The target is a GatB/YqeY domain-containing protein from Chloroflexota.

Target sequence: MARQEFPIEQQLRKDAQDAQRARDQLKLDTLRMALNSIHNLEVARTDRKNPEYAQPLTEADCLRVLEQEVKKRNQAIPLYKQGGRLELAEKEQAELDILQTYLKSSQMSDEEIREVVSALVAENGKEFRKVMPQAAKQLKGRADGARIQGIVKELTQ

Starting minibinder sequence: MPEEEEAAELLELMRQIRALIEELRREYAFLERIARQLKRGKPKTPQGRDAIQILNYERSKIKQKIRFLKDQLERLGRQLREILEEKEGG

Folding the sequences together gives this model.
């Protein structure tokens, strides 16, 4: 019983297939690694000792995994440069650039954010204190916190 | 004052490298656990074998990063000691 992949996973997989056909090995390897990292989180949640045991994977989880992969590369790049390993820094940068495009393309429009917040308002009432934490949790990684806050304020006045 | 500032910069860089090594060790341990779970969780599909190969490759990359960072720490440590010895000798 395989779960349905989230849109970000479907895009990563499609682009990996395209990269394979184009013989773009760096992009292929990077996208396969990203898909594997998402899978690893899901596998980890099948371990009874994991505090997140049995928690279902969410789209926010997928974006958080990609954010972590970008962060690791950002941390490593200046250290490779300082250590004289410019070729490794260049490879890390190229992988980072590939991953970053998926984070940028996953940003929601203001209209999409309003739709999510409106549903939360309908569920919880026009109460900023009830709506904001849920909006922040649900929209993390897909919208800047200031944008979320502004729209929640707008819809809970 | 320049020597003190340079030593402070080296100490901060070394701290950042140690923190990154700790993060990489945690990631390595995490991937090792995932690899064990996948090996226990038969059946062996082509997708399952690919996942294990990716994990092995990623773990080897992590080990190479850690080795590089440890070597860099040793180099920076020598540089720091040289600065401190020059300050005491001067």
């Amino acid at each position: 019983m395989a779960r349905q992949e989230f849109p970000i996973e479907q895009q990563l997989r499609k682009d990996a297939q395209d990269a394979q056909r184009a013989r773009d090995q760096l992009k292929l390897d990077t996208l396969r690694m990203a898909l594997n990292s998402i899978h690893n989180l899901e596998v980890a949640r099948t371990d009874r000792k994991n505090p997140e045991y049995a928690q279902p994977l969410t789209e926010a989880d997928c974006l958080r995994v990609l954010e972590q992969e970008v962060k690791k590369r950002n941390q490593a790049i200046p250290l490779y440069k300082q250590g004289g390993r410019l070729e490794l820094a260049e490879k890390e940068q190229a992988e980072l650039d590939i991953l970053q495009t998926y984070l940028k393309s996953s940003q929601m429009s203001d209209e999409e954010i309003r739709e999510v917040v409106s549903a939360l308002v309908a569920e919880n009432g026009k109460e900023f204190r009830k709506v904001m934490p849920q909006a922040a949790k649900q929209l993390k990684g897909r919208a800047d916190g200031a944008r979320i806050q502004g729209i929640v304020k707008e819809l809970t006045q | 004052m320049p020597e003190e500032e340079e030593a402070a910069e080296l100490l901060e860089l070394m701290r950042q490298i140690r923190a990154l090594i700790e993060e990489l060790r945690r990631e390595y341990a995490f991937l090792e656990r995932i690899a064990r779970q996948l090996k226990r969780g038969k059946p062996k599909t082509p997708q399952g074998r690919d996942a294990i190969q990716i994990l092995n490759y990623e773990r080897s990359k992590i080990k190479q990063k850690i080795r590089f960072l440890k070597d860099q720490l040793e180099r920076l440590g020598r540089q720091l000691r040289e600065i401190l010895e020059e300050k005491e000798g001067g």

All structures and binding outcomes here are computed predictions, and none comes from an assay.

## Design 1: A51M and K61R

Both substitutions lie in the binder's second helix. A51 only grazes target N36 and H39, while K61 sits near the like charge of target R73. The variant's predicted affinity is higher than that of the starting design, so it becomes the baseline.

M51 packs against target H39. R61 remains near positive charges, target R73 and K91, but forms salt bridges with target E92 and E95 and rests against M33. Binder Y57 and E58 also gain contacts. Methionine's reach and arginine's broad charged tip could both help, and this design cannot separate them.

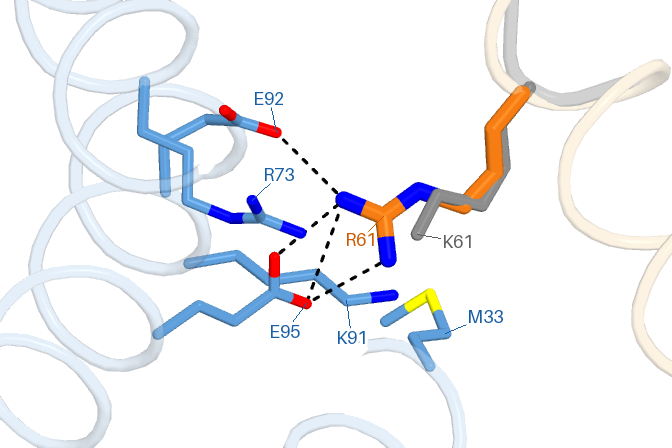
K61R with target M33, R73, K91, E92 and E95, showing the old side chain in gray, the new one in orange and target residues in blue. Only one of the repeated predictions is pictured each time, with dashes for its possible hydrogen bonds; the description keeps to bonds found in a majority of the models.

## Design 2: Q72F

Binder Q72, farther along the second helix, makes marginal contact with target G83. Relative to the baseline, Q72F is predicted to favor complex formation, and it is carried forward.

F72 packs against target Q82 and G83. Glycine has no side chain, so a flat ring can probably lie close to the backbone there. Other contacts rearrange too: binder L20 moves from target Q75 to A76 and L79, and binder Q16 reaches L79.

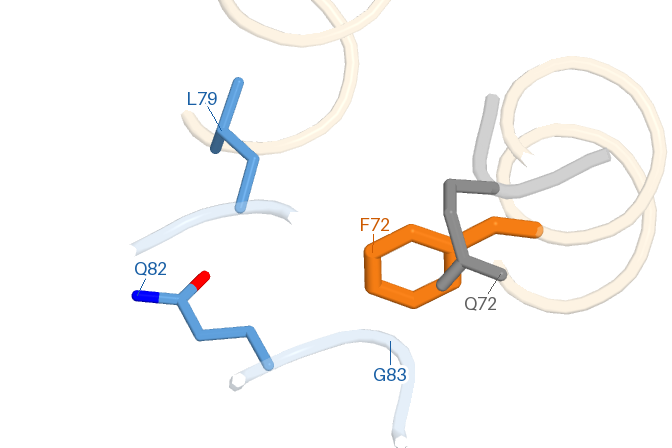
Q72F beside target L79, Q82 and G83.

## Design 3: E27Q and L69I

Binder E27, in the first helix, forms a salt bridge with target K72 and lies near the like-charged target E69. Binder L69, in the second, packs against target Y80. With both substitutions, the computed verdict is a large impairment of binding, and the baseline stays.

Q27 still touches target K72 but cannot form a salt bridge. I69 loses target Y80 and only brushes L79, perhaps because isoleucine branches closer to the backbone than leucine. Neighboring contacts with target A76, L79 and Y80 also disappear. Either substitution could be responsible.

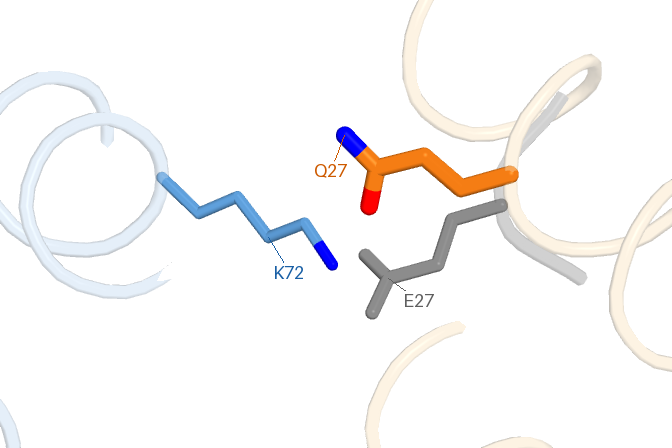
E27Q beside target K72.

## Design 4: L55A and R75V

In the second helix, binder L55 skims target N36 and N40, and binder R75 donates a hydrogen bond to the backbone of target G83. The variant's predicted affinity comes out about even with the baseline, and neither substitution is kept.

A55 still skims target N36, while V75 has no lasting contact. The hydrogen bond seems dispensable, perhaps because water can replace it, although opposing effects of the two substitutions could also cancel.

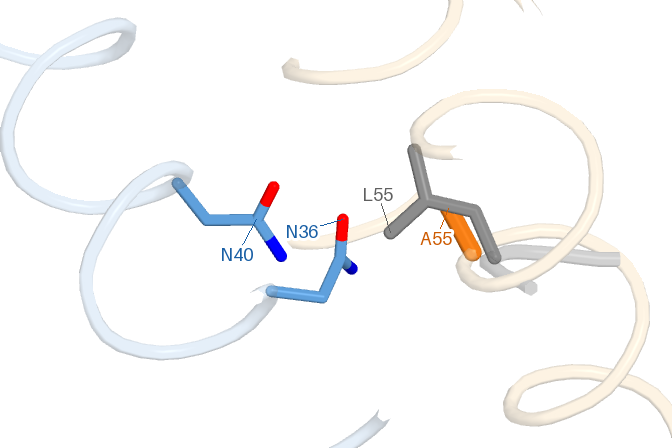
L55A beside target N36 and N40.

## Design 5: Q37F and L69K

Binder Q37, in the first helix, packs against target V43 and hydrogen bonds to its backbone and to T46. Binder L69 rests on target Y80. On this prediction, the pair would make binding far weaker, so the baseline is retained.

The variant has no reliably modelled placement on the target, so its contacts cannot be read. Phenylalanine cannot supply glutamine's hydrogen bonds, and lysine puts a charge at a nonpolar contact. Either change, or both, might explain the result.

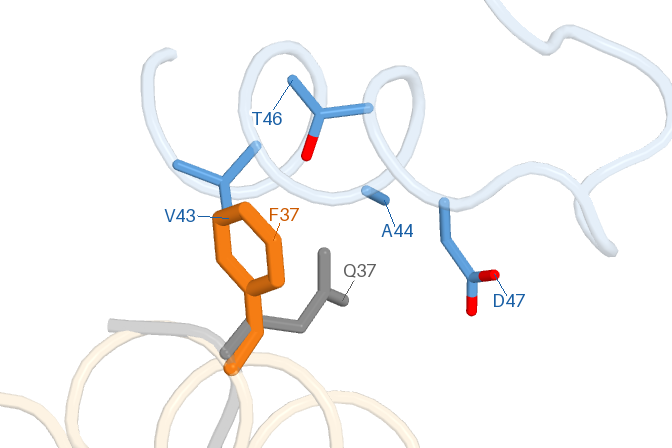
Q37F near target V43, A44, T46 and D47, with the variant laid onto the baseline's pose.

## Design 6: L69R

Here binder L69, the leucine against target Y80, changes alone. The target is expected to find this variant a much looser partner, and the baseline is unchanged.

Again no dependable pose emerges, but this time one substitution is enough. A long, charged side chain probably cannot fit where leucine does. Since the designs carrying isoleucine and lysine also fare poorly, both shape and nonpolar character may matter here, though those designs include second substitutions.

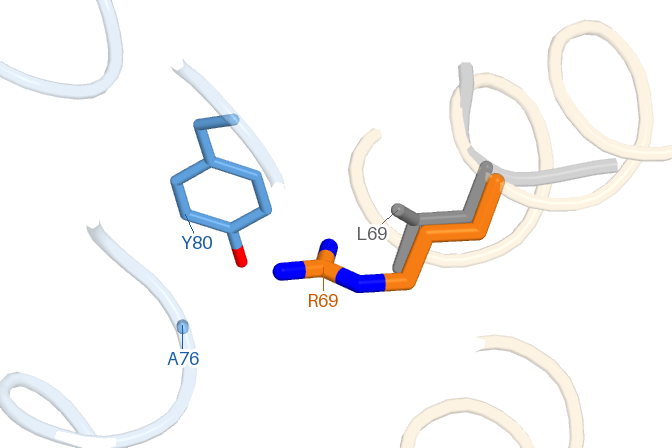
L69R near target A76 and Y80, with the variant laid onto the baseline's pose.

## Design 7: D71K

Binder D71 lies in the second helix and has no persistent contact with the target. The variant's computed affinity is about the same as the baseline's, and D71K is not adopted.

K71 finds no partner either. Even a charge reversal seems to matter little when the side chain stays clear of the target.

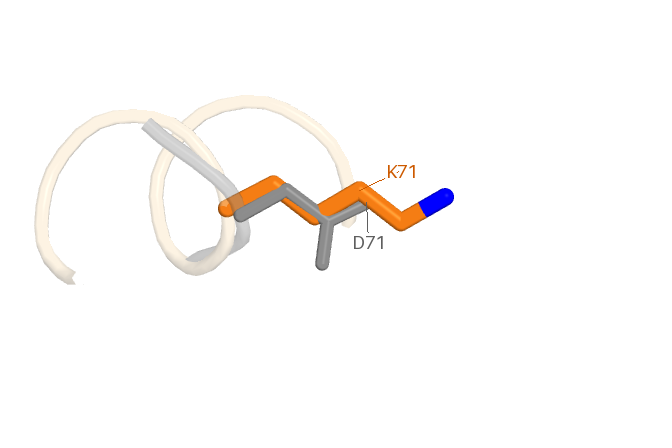
D71K, with no target residue close enough to be drawn.

## Design 8: F30G

Binder F30, in the first helix, packs against target N40 and A44. Relative to the baseline, F30G is predicted to disfavor complex formation, so F30 stays.

G30 makes no steady contact. The likely cost is the loss of a large side chain that can reach and cover this patch. Glycine's flexibility may also make the helix less stable.

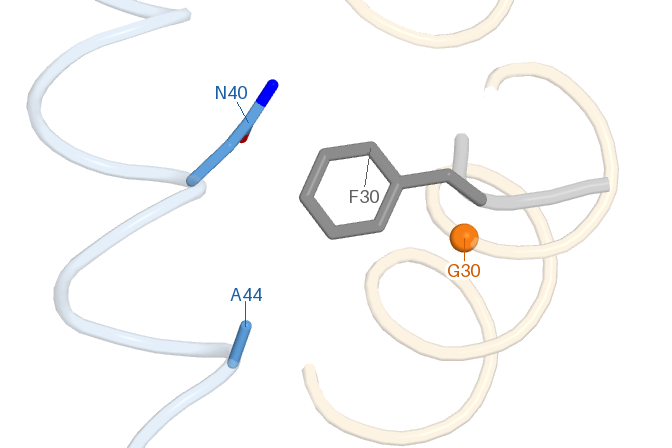
F30G beside target N40 and A44.

## Design 9: F68E

Binder F68, in the second helix, lies against target Y80, G83 and R85. If F68E is introduced, the modelled verdict is impaired binding, and the baseline stands.

E68 forms a salt bridge with target R85 and touches L88, but leaves Y80 and G83. The new charge pair apparently does not repay the lost aromatic packing. Surface salt bridges often yield little, because both partners must shed favorable contacts with water.

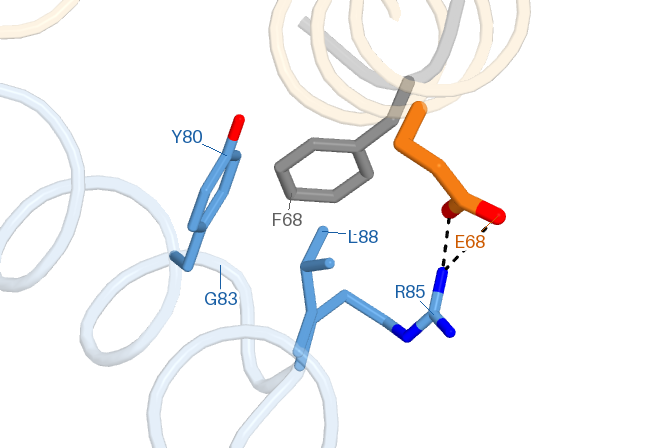
F68E among target Y80, G83, R85 and L88.

## Design 10: E58I and F72I

Both positions are in the second helix, where binder E58 packs against target M33 and binder F72 against target Q82 and G83. The variant's predicted affinity comes out behind the baseline, and both substitutions are dropped.

I58 touches target M33 and N36, while I72 keeps G83 and trades Q82 for R85. Binder K65 and F68 both lose target Y80, and K65 also loses L88. Removing the ring may loosen this neighborhood despite gains along the first helix, but E58I could contribute as well.

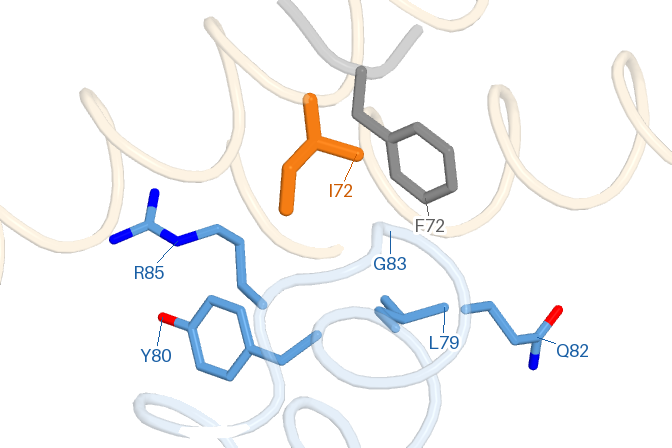
F72I with target L79, Y80, Q82, G83 and R85.

## Design 11: F68I and F72L

These binder phenylalanines sit one helical turn apart, together covering target Y80, Q82, G83 and R85. The prediction is that replacing both would make binding weaker, so the baseline keeps them.

I68 touches target R85 and L88, L72 retains only G83, and binder K65 again loses its packing on target Y80 and L88. Both new residues are hydrophobic, which suggests that this surface needs the size or flatness of a ring at one or both positions.

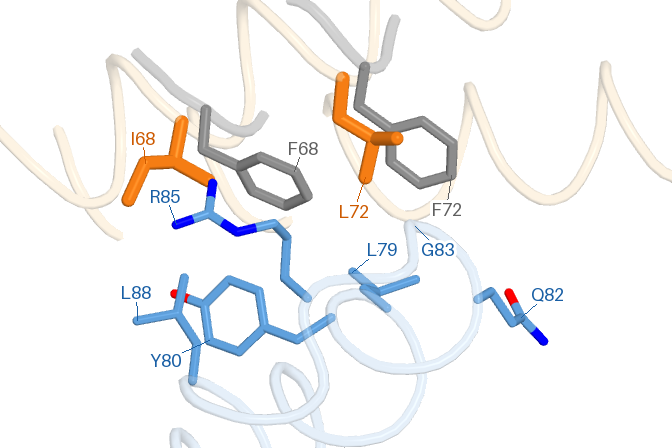
F68I and F72L with target L79, Y80, Q82, G83, R85 and L88.

## Design 12: L55I and Y57R

In the second helix, binder L55 lightly touches target N36 and N40, and binder Y57 now hydrogen bonds to target K91. The target is predicted to find this variant a tighter partner, and it becomes the new baseline.

I55 packs against target N40, while R57 packs against target D29 and forms a salt bridge with it. Binder M51 also reaches target N40, and binder I54 reaches target R32. Closer packing and a complementary charge are both plausible reasons, but neither substitution is tested alone.

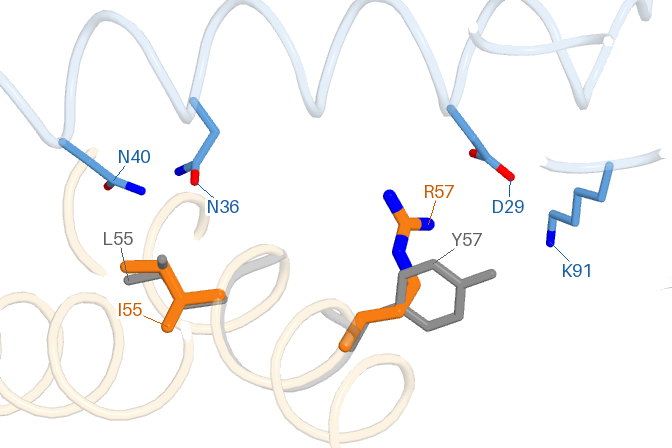
L55I and Y57R with target D29, N36, N40 and K91.

## Design 13: F30L and M51E

Binder F30 covers target N40 and A44. Binder M51 packs against target H39 and N40, and its backbone hydrogen bonds to target N36. The variant's modelled affinity is lower than the baseline's, and neither substitution is carried forward.

L30, like the earlier glycine, has no stable contact, consistent with a need for phenylalanine's reach. E51 keeps the backbone hydrogen bond and adds one to target H39, but gives up methionine's packing. Lost packing at either position could account for the decline.

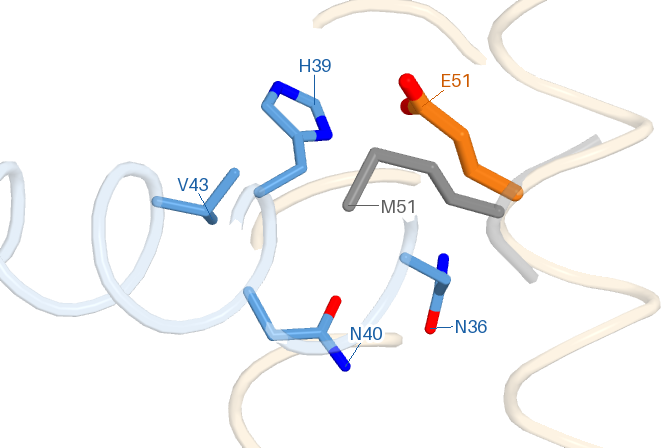
M51E with target N36, H39, N40 and V43.

## Design 14: R61K

Binder R61 forms salt bridges with target E92 and E95, close to target R73 and K91. Returning it to lysine is predicted to disfavor complex formation, so arginine stays.

K61 only grazes target E95, and both salt bridges are gone. The charge is the same, so arginine's advantage probably lies in its longer reach and its ability to donate hydrogen bonds in several directions. This supports a role for K61R in the first design's gain.

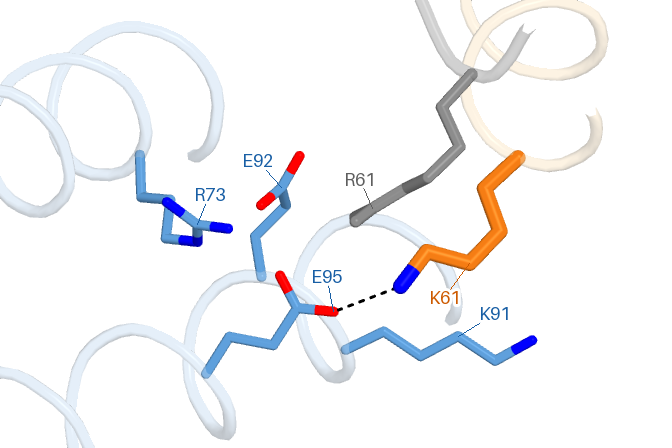
R61K among target R73, K91, E92 and E95.

## Design 15: F72Q and R75H

Binder F72 packs against target Q82 and G83, and binder R75 hydrogen bonds to the G83 backbone. With these substitutions, the computed verdict is severely impaired binding, and the baseline remains.

The variant cannot be placed on the target with confidence. Losing the ring probably contributes, given the second design's result. Yet earlier designs adopt a pose with glutamine at position 72 or valine at 75, so the known contacts do not explain the size of the drop.

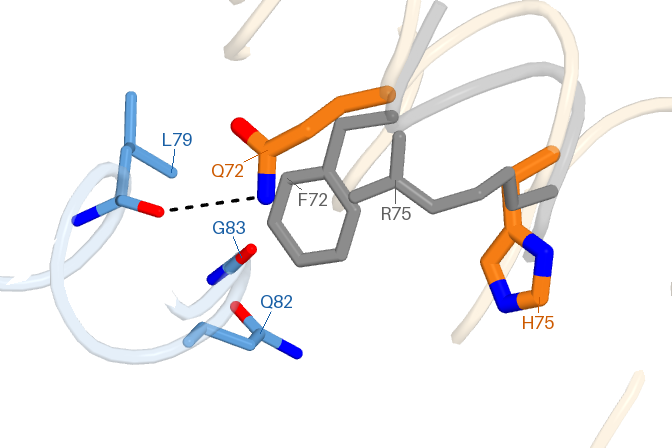
F72Q and R75H near target L79, Q82 and G83.

## Design 16: E23M and L31F

Both positions are in the first helix, where binder E23 just reaches target Q75 and binder L31 just reaches target N40. The variant's predicted affinity comes out far behind the baseline, and it is set aside.

M23 packs against target K72 and F31 against target M33, but the binder shifts. Binder F30 loses target A44, and binder I34 loses target V43 and A44. The new side chains may gain their contacts at the expense of the established fit, though which one drives the shift is unresolved.

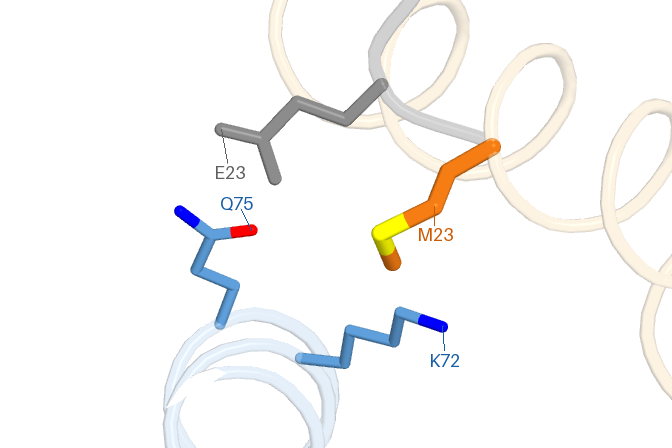
E23M beside target K72 and Q75.

## What the predictions favor

The best design overall is design 12, which carries A51M, L55I, Y57R, K61R and Q72F. It has a confidently modelled interface and is predicted to bind far better than the starting design.

Final sequence: MPEEEEAAELLELMRQIRALIEELRREYAFLERIARQLKRGKPKTPQGRDMIQIINRERSRIKQKIRFLKDFLERLGRQLREILEEKEGG

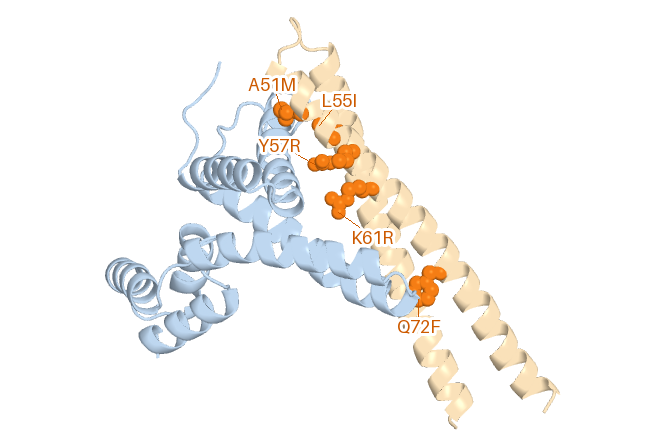
The final complex, with the target in pale blue, the binder in pale orange and side chains that differ from the start as orange spheres.

Around target L79 to R85, the predictions favor close nonpolar packing: binder L69 against target Y80, with aromatic rings at binder positions 68 and 72 covering the surface around target G83. Around target N40 to A44, they favor the large ring of binder F30. Binder I34, L38, M51 and I55 add packing on this part of the target, though none is tested alone, and I17 and L20 likewise supply untested packing on target L79.

Among the polar contacts, the clearest preference is for arginine at binder position 61, bridging target E92 and E95. Binder R57 against target D29, E27 against target K72, and Q37 against target V43 and T46 are worth keeping, on evidence from paired substitutions only. Binder position 71 appears tolerant, and the hydrogen bond from binder R75 may be optional.

The predictions argue against placing a charge at binder position 68 or 69, shrinking the contacting phenylalanines, or treating lysine as equivalent to arginine at 61. They also caution against adding bulk at 23 and 31 together, since new contacts seem to help only when the existing packing survives.